Client: The target is the bacterial ribonuclease VapC, or possibly one domain of it: MIVVDASAMIEVLVGGDTDPALLDELTGDIAAPHVLDLEVLSVLRGLTLAGKLAPETADRALQEYFQLNIQRHSTALLAGRIWHLRYQFTAYDASYLALAEALGVPLITCDKKLAPPGHRAEVRLFPL

The starting design is a 91-residue minibinder: MSEKDKRRREAMEKYAAIVLKQSGKNDEELFNSMIAFTDAFIAGDEKGVAAFLENAKSSPDEPIPFSFVDFLAPRFADRAGTPVGKLILER

Modelled complex:
Amino acid sequence: MIVVDASAMIEVLVGGDTDPALLDELTGDIAAPHVLDLEVLSVLRGLTLAGKLAPETADRALQEYFQLNIQRHSTALLAGRIWHLRYQFTAYDASYLALAEALGVPLITCDKKLAPPGHRAEVRLFPL
Amino acid sequence: MSEKDKRRREAMEKYAAIVLKQSGKNDEELFNSMIAFTDAFIAGDEKGVAAFLENAKSSPDEPIPFSFVDFLAPRFADRAGTPVGKLILER
């Protein structure tokens, strides 16, 4: 089991040269906070409006995303830990870190801003 | 095949494993057909690509084959203008 963030999920869905090692991390059970849905929608929206992603490709990526069986977790049970991390991380970033800590599983990300210490999550950064 | 195509093929194989696991399917035949489709696409085998697409169309309640084509398309964008590239864009 792993926790996935939006940066890693977008790379899987629409990346042109996705690191196979990232895909290996997603062959098991996938967990995420509920906010992942909104972040994926927001990133795909931004790419489409910027002309970086064709609208029909974004539509298919969303269909693929919602076909994945992601174990979604409530913010309410994570809120105390998210709040504790507030001086170093946004609430969005802290939700992924807090979930990974609570489940005792790695956080899979393409965003190097999550790699710094200050938490107990094992962060695996891609590409390698 | 090129090193770029070997990397792409590896990514397609891993994605096939992801979608089958997430669907709760343990379908070796479907997995092998998706890998055969990937190899046909890389080789420019129009007949093999078309056969996979026709089989996917004949089973409209099964989303996995078209999800797999959607995953392949952006990763082979440099081949969109080829005969096999046009087949998957026009599906």

How does it sit on the target?

Consultant: Every structure and every effect on binding discussed here is predicted by computation rather than measured. The binder's first helix lays Lys14 and Ile18 over a patch around target Leu23, while its Gln22 hydrogen-bonds to loop backbone. From the fourth helix, Asp70 forms a salt bridge with target Arg60, and Arg75 reaches the target loop around Gly15.

Client: Trial 1 changes lysine 14 to histidine. What happens?

Consultant: The replacement is predicted to destabilize the complex relative to the parent, meaning the best design so far. Lys14 lies against target Pro20 and Leu23 and forms a salt bridge with target Asp24. The variant cannot be placed reliably, but histidine, shorter and mostly neutral, probably loses that pairing.

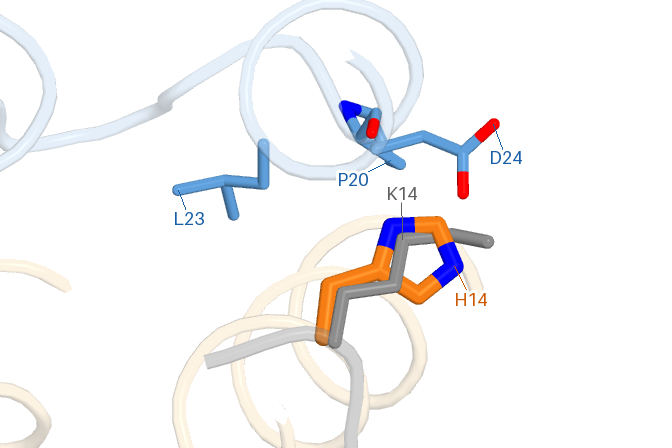
Lysine 14 to histidine, with the old side chain gray, the new one orange, and target Pro20, Leu23 and Asp24 blue. Each close-up shows one of several predicted models, with close polar atoms joined by dashes; the discussion ignores those that don't recur across predictions.

Client: Trial 2 combines lysine 14 to arginine with methionine 34 to leucine.

Consultant: Together they are predicted to destabilize the complex. Arginine keeps the charge that suits target Asp24, and binder Met34, in the second helix, has no consistent target contact. With no dependable model of the variant, the contacts do not explain the loss.

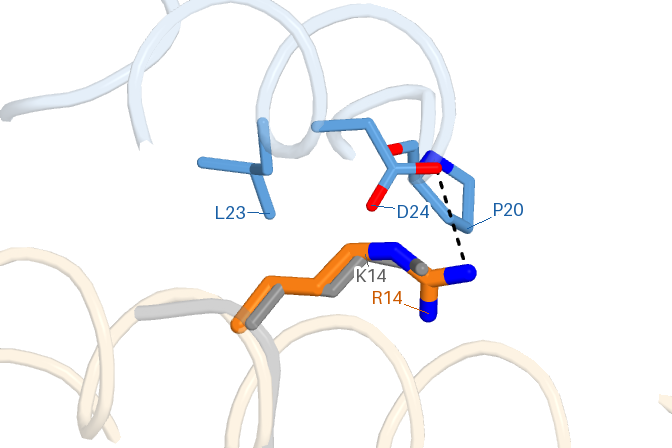
Lysine 14 to arginine, beside target Pro20, Leu23 and Asp24.

Client: What about trial 3, tyrosine 15 to lysine?

Consultant: It is predicted to stabilize the complex greatly, and this design becomes the parent. Tyr15 only grazes target Val12 and Glu64, whereas Lys15 hydrogen-bonds to the Val12 backbone and forms a salt bridge with Glu64. A flexible, positive side chain seems to suit this acidic spot. Binder Val19 and Gln22 also gain contacts, though the fourth helix gives some up.

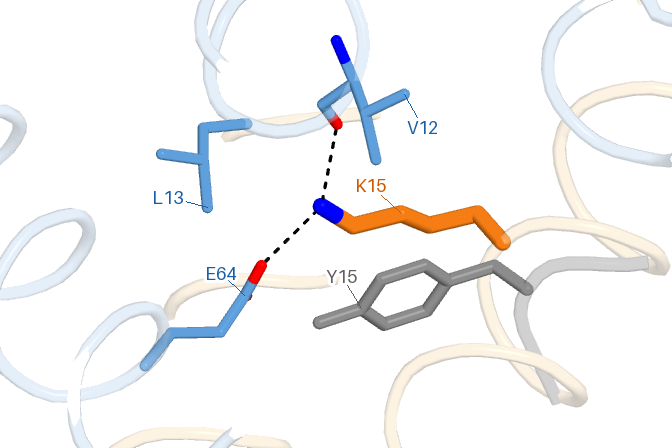
Tyrosine 15 to lysine, with target Val12, Leu13 and Glu64.

Client: Trial 4 pairs arginine 7 to glycine with phenylalanine 71 to asparagine.

Consultant: The prediction is a strongly destabilized complex. In the parent, Arg7 pairs with target Asp17 and rests on target Pro20, while Phe71 lightly brushes the target around Val12. The variant's position is uncertain. Glycine removes a charged side chain and may loosen the helix, and asparagine removes a hydrophobic ring, so either could be responsible.

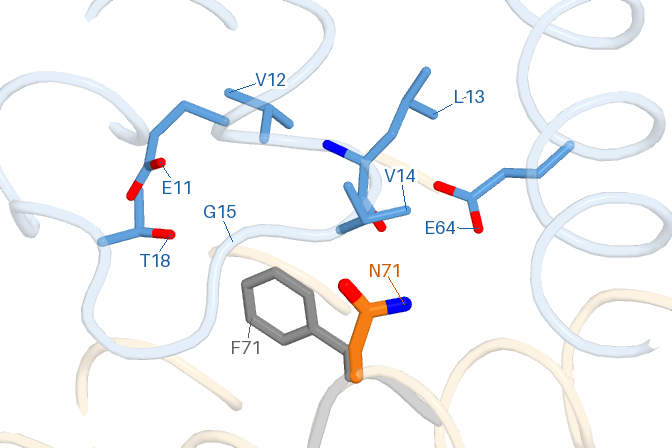
Phenylalanine 71 to asparagine, near target Glu11 through Gly15, Thr18 and Glu64.

Client: And trial 5, lysine 14 to arginine with aspartate 70 to tryptophan?

Consultant: These are predicted to destabilize the complex severely. Binder Lys14 pairs with target Asp24, and binder Asp70 touches target Thr57 and pairs with Arg60. No trustworthy arrangement emerges for the variant. Tryptophan cannot keep the Arg60 salt bridge, a plausible cost that this trial does not isolate.

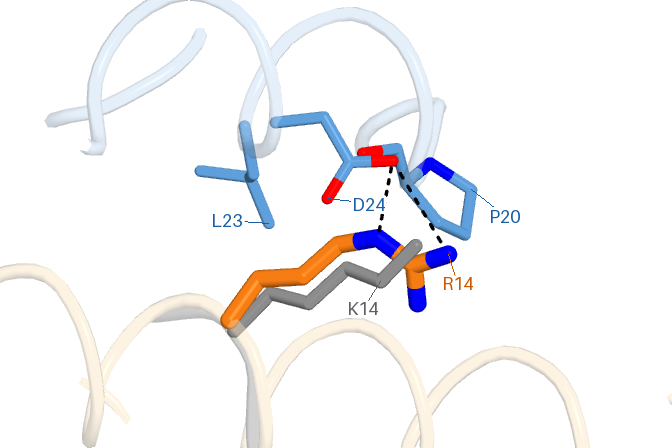
Lysine 14 to arginine, facing target Pro20, Leu23 and Asp24.

Client: Trial 6 takes lysine 15 to methionine and arginine 75 to glutamate.

Consultant: A large destabilization is predicted, and the new contacts are unresolved. Methionine lacks the amine that Lys15 offers target Val12 and Glu64. Arg75 hydrogen-bonds to the target's Gly15 backbone and Thr18, whereas glutamate cannot donate to a backbone carbonyl and brings negative charge near target Asp17. Both replacements may contribute.

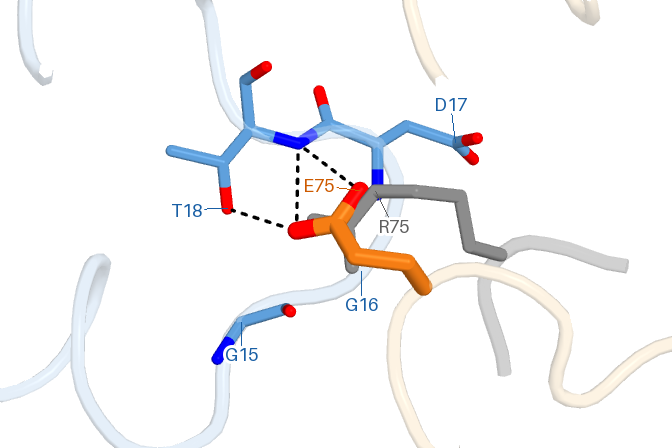
Arginine 75 to glutamate, at target Gly15, Gly16, Asp17 and Thr18.

Client: How does glutamine 22 to phenylalanine fare in trial 7?

Consultant: It is predicted to destabilize the complex substantially. Gln22 hydrogen-bonds to the backbone of target Leu26 and Gly28. Phe22 lies along that same stretch and keeps the main-chain bond to target Asn69, but the side-chain hydrogen bonds disappear. Packing apparently cannot make up for them.

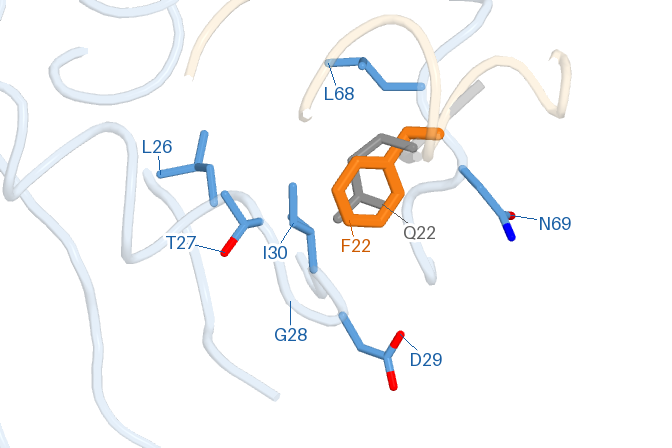
Glutamine 22 to phenylalanine, among target Leu26 through Ile30, Leu68 and Asn69.

Client: Trial 8 is arginine 75 to serine.

Consultant: The complex is predicted to be much less stable. Arginine's hydrogen bonds to target Gly15 and Thr18 give way to faint contact with Gly15 and Gly16, suggesting serine is too short to engage the loop. The binder also shifts: its Lys21 gains a salt bridge with target Asp29, but its Lys15 loses the one with target Glu64.

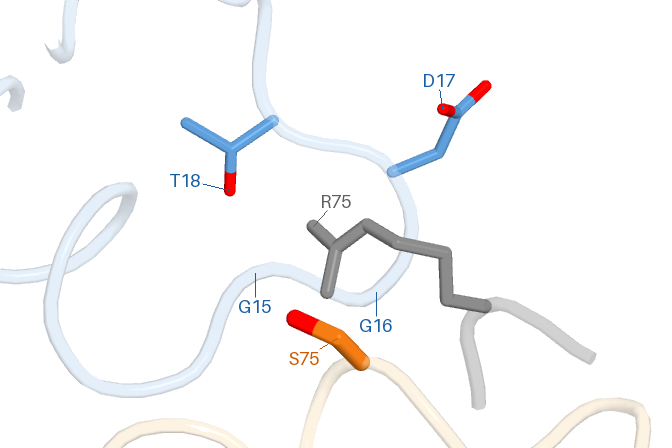
Arginine 75 to serine, beside the target loop from Gly15 to Thr18.

Client: What comes of trial 9, lysine 14 to arginine plus aspartate 70 to lysine?

Consultant: The pair is predicted to destabilize the complex sharply. Both positions form salt bridges in the parent, to target Asp24 and Arg60 respectively. Arg14 could preserve its pairing, but Lys70 would face a like charge. That repulsion is only an inference, since the variant has no reliable placement.

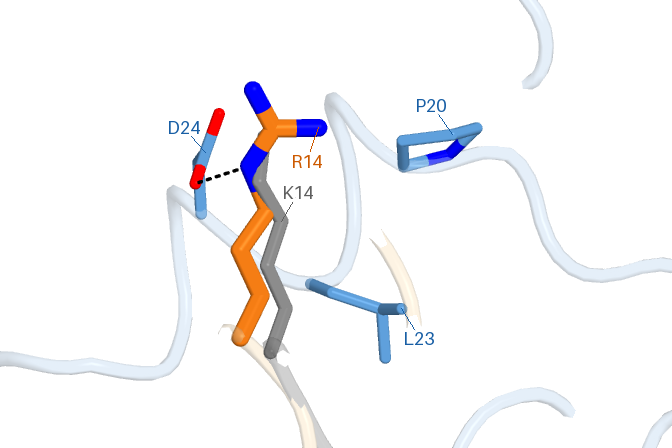
Lysine 14 to arginine, shown with target Pro20, Leu23 and Asp24.

Client: Trial 10 brings proline 63 to threonine and phenylalanine 66 to tryptophan.

Consultant: This combination is predicted to destabilize the complex. In a binder loop, Thr63 keeps proline's contact with target Gln63 but loses target Gln67. Trp66 leans on target Arg60, as phenylalanine does. A looser loop or a bulkier ring might matter, as might binder Glu10 now lying near the like charge of target Asp24.

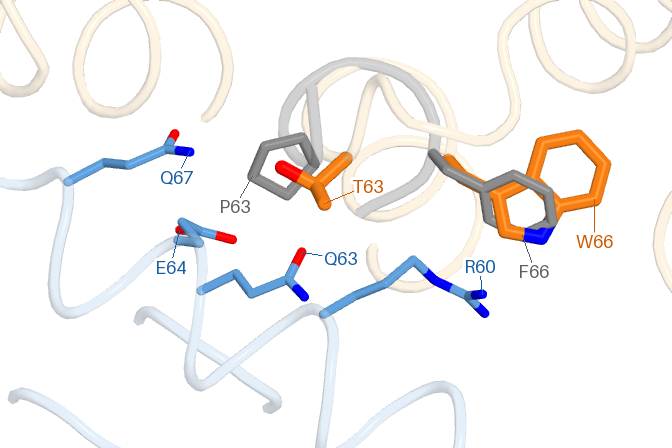
Proline 63 to threonine and phenylalanine 66 to tryptophan, with target Arg60, Gln63, Glu64 and Gln67.

Client: And lysine 14 to arginine by itself, in trial 11?

Consultant: Alone, it is predicted to destabilize the complex. Arg14 retains the salt bridge with target Asp24 and the contact with Leu23, but no longer meets target Pro20. Charge therefore seems insufficient here, and the fit of lysine's slim chain may count too.

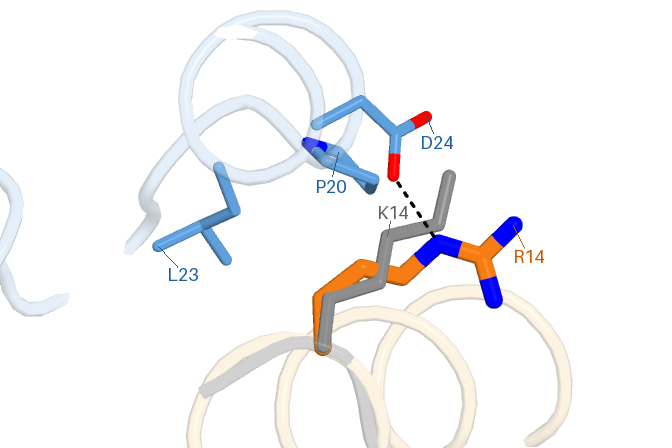
Lysine 14 to arginine, next to target Pro20, Leu23 and Asp24.

Client: Trial 12 joins alanine 11 to tyrosine with glutamine 22 to serine.

Consultant: They are expected to destabilize the complex greatly, leaving the binding arrangement uncertain. Binder Ala11 just reaches target Thr18, Pro20 and Leu23, where tyrosine may be crowded. Serine is probably too short for Gln22's bonds to the backbone of target Leu26 and Gly28. The effects cannot be separated.

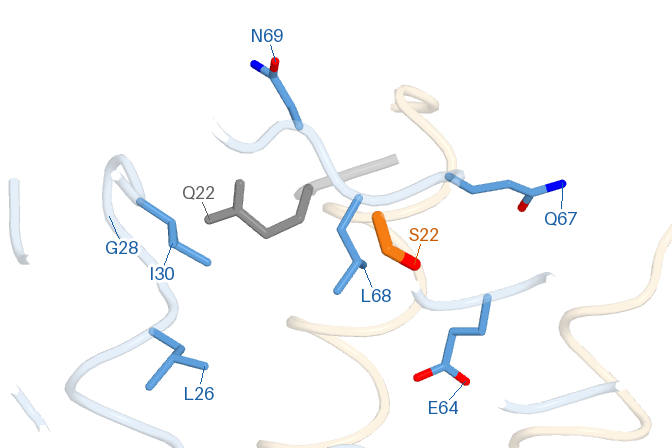
Glutamine 22 to serine, overlaid on the parent's pose, near target Leu26, Gly28, Ile30, Leu68 and Asn69.

Client: What does isoleucine 18 to leucine do in trial 13?

Consultant: It is predicted to stabilize the complex, and Leu18 joins Lys15 in the parent. Leucine keeps isoleucine's contacts with target Leu23 and Leu26 and also reaches target Val12. Branching farther from the backbone may fit this hydrophobic patch better, and leucine generally favors helices. Nearby, binder Lys15 gains contact with target Leu23, and binder Gln22 bonds to the backbone of target Thr27.

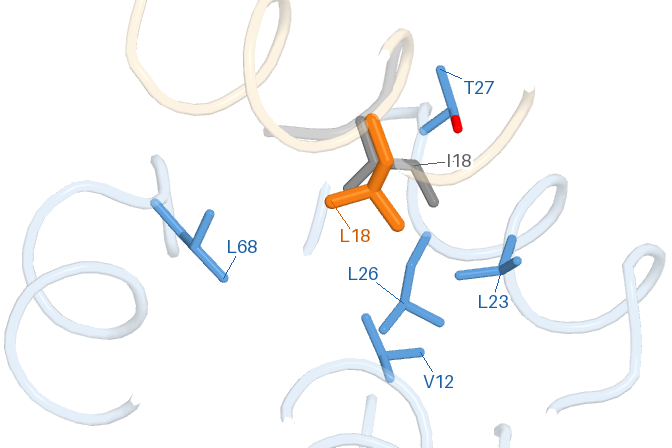
Isoleucine 18 to leucine, among target Val12, Leu23, Leu26, Thr27 and Leu68.

Client: Trial 14 changes phenylalanine 66 to serine.

Consultant: That is predicted to destabilize the complex considerably. Both side chains touch target Arg60, so the local contacts explain little. Elsewhere, binder Leu18, Val19 and Pro63 lose contact with target Val12, Glu64 and Gln63 respectively. Perhaps so small a residue supports the interface less well.

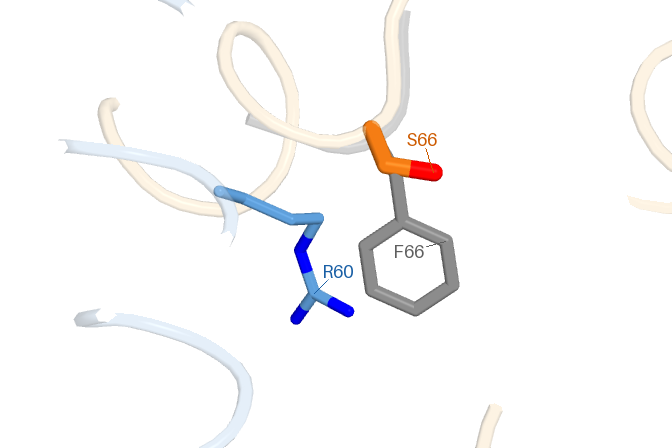
Phenylalanine 66 to serine, beside target Arg60.

Client: Trial 15 combines phenylalanine 66 to glutamate with arginine 75 to glutamine.

Consultant: The pair is predicted to stabilize the complex, and both pass into the parent. Glu66 still lies against target Arg60, offering more length than serine and a complementary charge, although no salt bridge appears. Where Arg75 bonds to target Gly15 and Thr18, Gln75 bonds to the backbone of Gly15, Asp17 and Thr18 and touches Gly16. Its amide both donates and accepts hydrogen bonds, which may suit this loop. Binder Phe71 gains contact with target Val12 and Thr18, while binder Leu18 loses its contact with Val12. Neither replacement can take the credit alone.

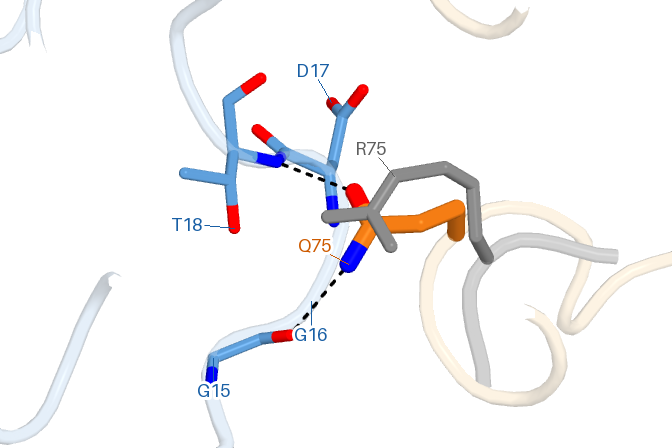
Arginine 75 to glutamine, with target Gly15, Gly16, Asp17 and Thr18.

Client: What about trial 16, aspartate 70 to tryptophan alone?

Consultant: The replacement is predicted to destabilize the complex heavily. Asp70 sits against target Thr57 and pairs with target Arg60, and the variant has no dependable placement. Lost charge, added bulk or both could explain it.

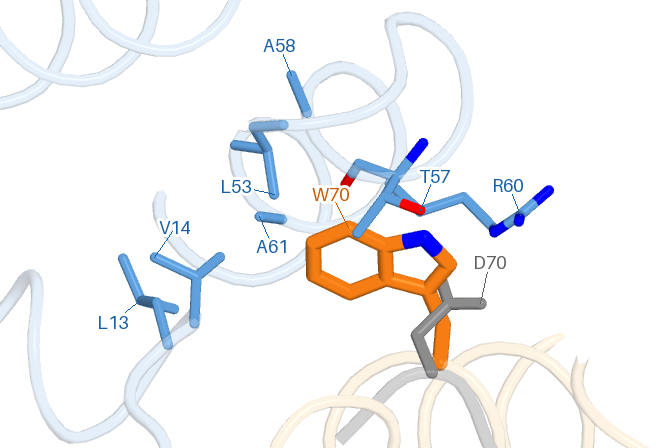
Aspartate 70 to tryptophan, overlaid on the parent's pose, near target residues including Leu13, Thr57 and Arg60.

Client: Trial 17 takes leucine 18 to alanine and lysine 21 to glutamate.

Consultant: A strongly destabilized complex is predicted, with no clear view of the new contacts. Alanine probably covers less of target Leu23 and Leu26 than leucine does. Binder Lys21 rests on target Thr27, and reversing its charge may be unfavorable along this acidic stretch. Either could account for the result.

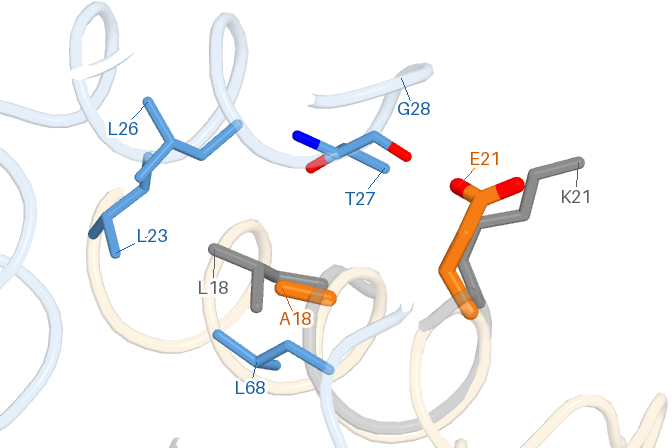
Leucine 18 to alanine and lysine 21 to glutamate, overlaid on the parent's pose, with target Leu23, Leu26, Thr27, Gly28 and Leu68.

Client: Which design is best overall?

Consultant: The one from trial 15, predicted to form a far more stable complex than the start. It carries tyrosine 15 to lysine, isoleucine 18 to leucine, phenylalanine 66 to glutamate and arginine 75 to glutamine, and its interface is modelled with confidence.

Its sequence is: MSEKDKRRREAMEKKAALVLKQSGKNDEELFNSMIAFTDAFIAGDEKGVAAFLENAKSSPDEPIPESFVDFLAPQFADRAGTPVGKLILER

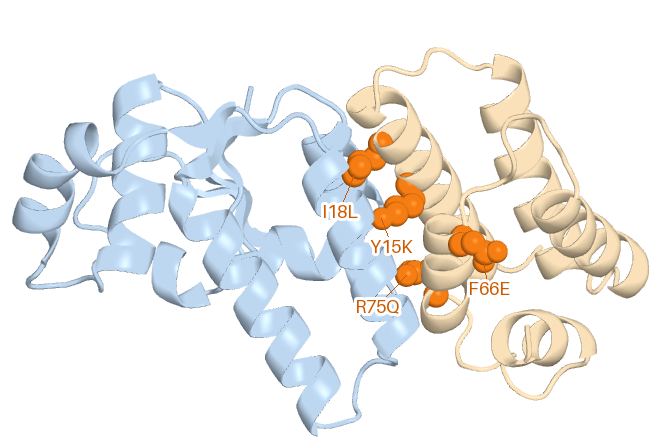
The whole final complex, with the target pale blue, the binder pale orange, and side chains that differ from the start as orange spheres.

Client: So what does this target want from a binder?

Consultant: On the binder's first helix, the predictions favor lysines at 14 and 15 to pair with target Asp24 and Glu64, leucine at 18 to cover target Leu23 and Leu26, and glutamine at 22 to hydrogen-bond with target backbone. On the fourth helix, they favor aspartate at 70 opposite target Arg60, and the combination of glutamate at 66 beside that arginine with glutamine at 75 on the target's Gly15 to Thr18 loop. Binder Phe71 adds hydrophobic contact with target Val12, Leu13 and Leu23.

They argue against histidine or arginine at 14, aromatic rings in place of the polar partners at 15, 22 and 70, and serine at 66 or 75. Reversing the charge at 21, 70 or 75 and shrinking 18 to alanine also look unfavorable, though that evidence comes only from combined replacements.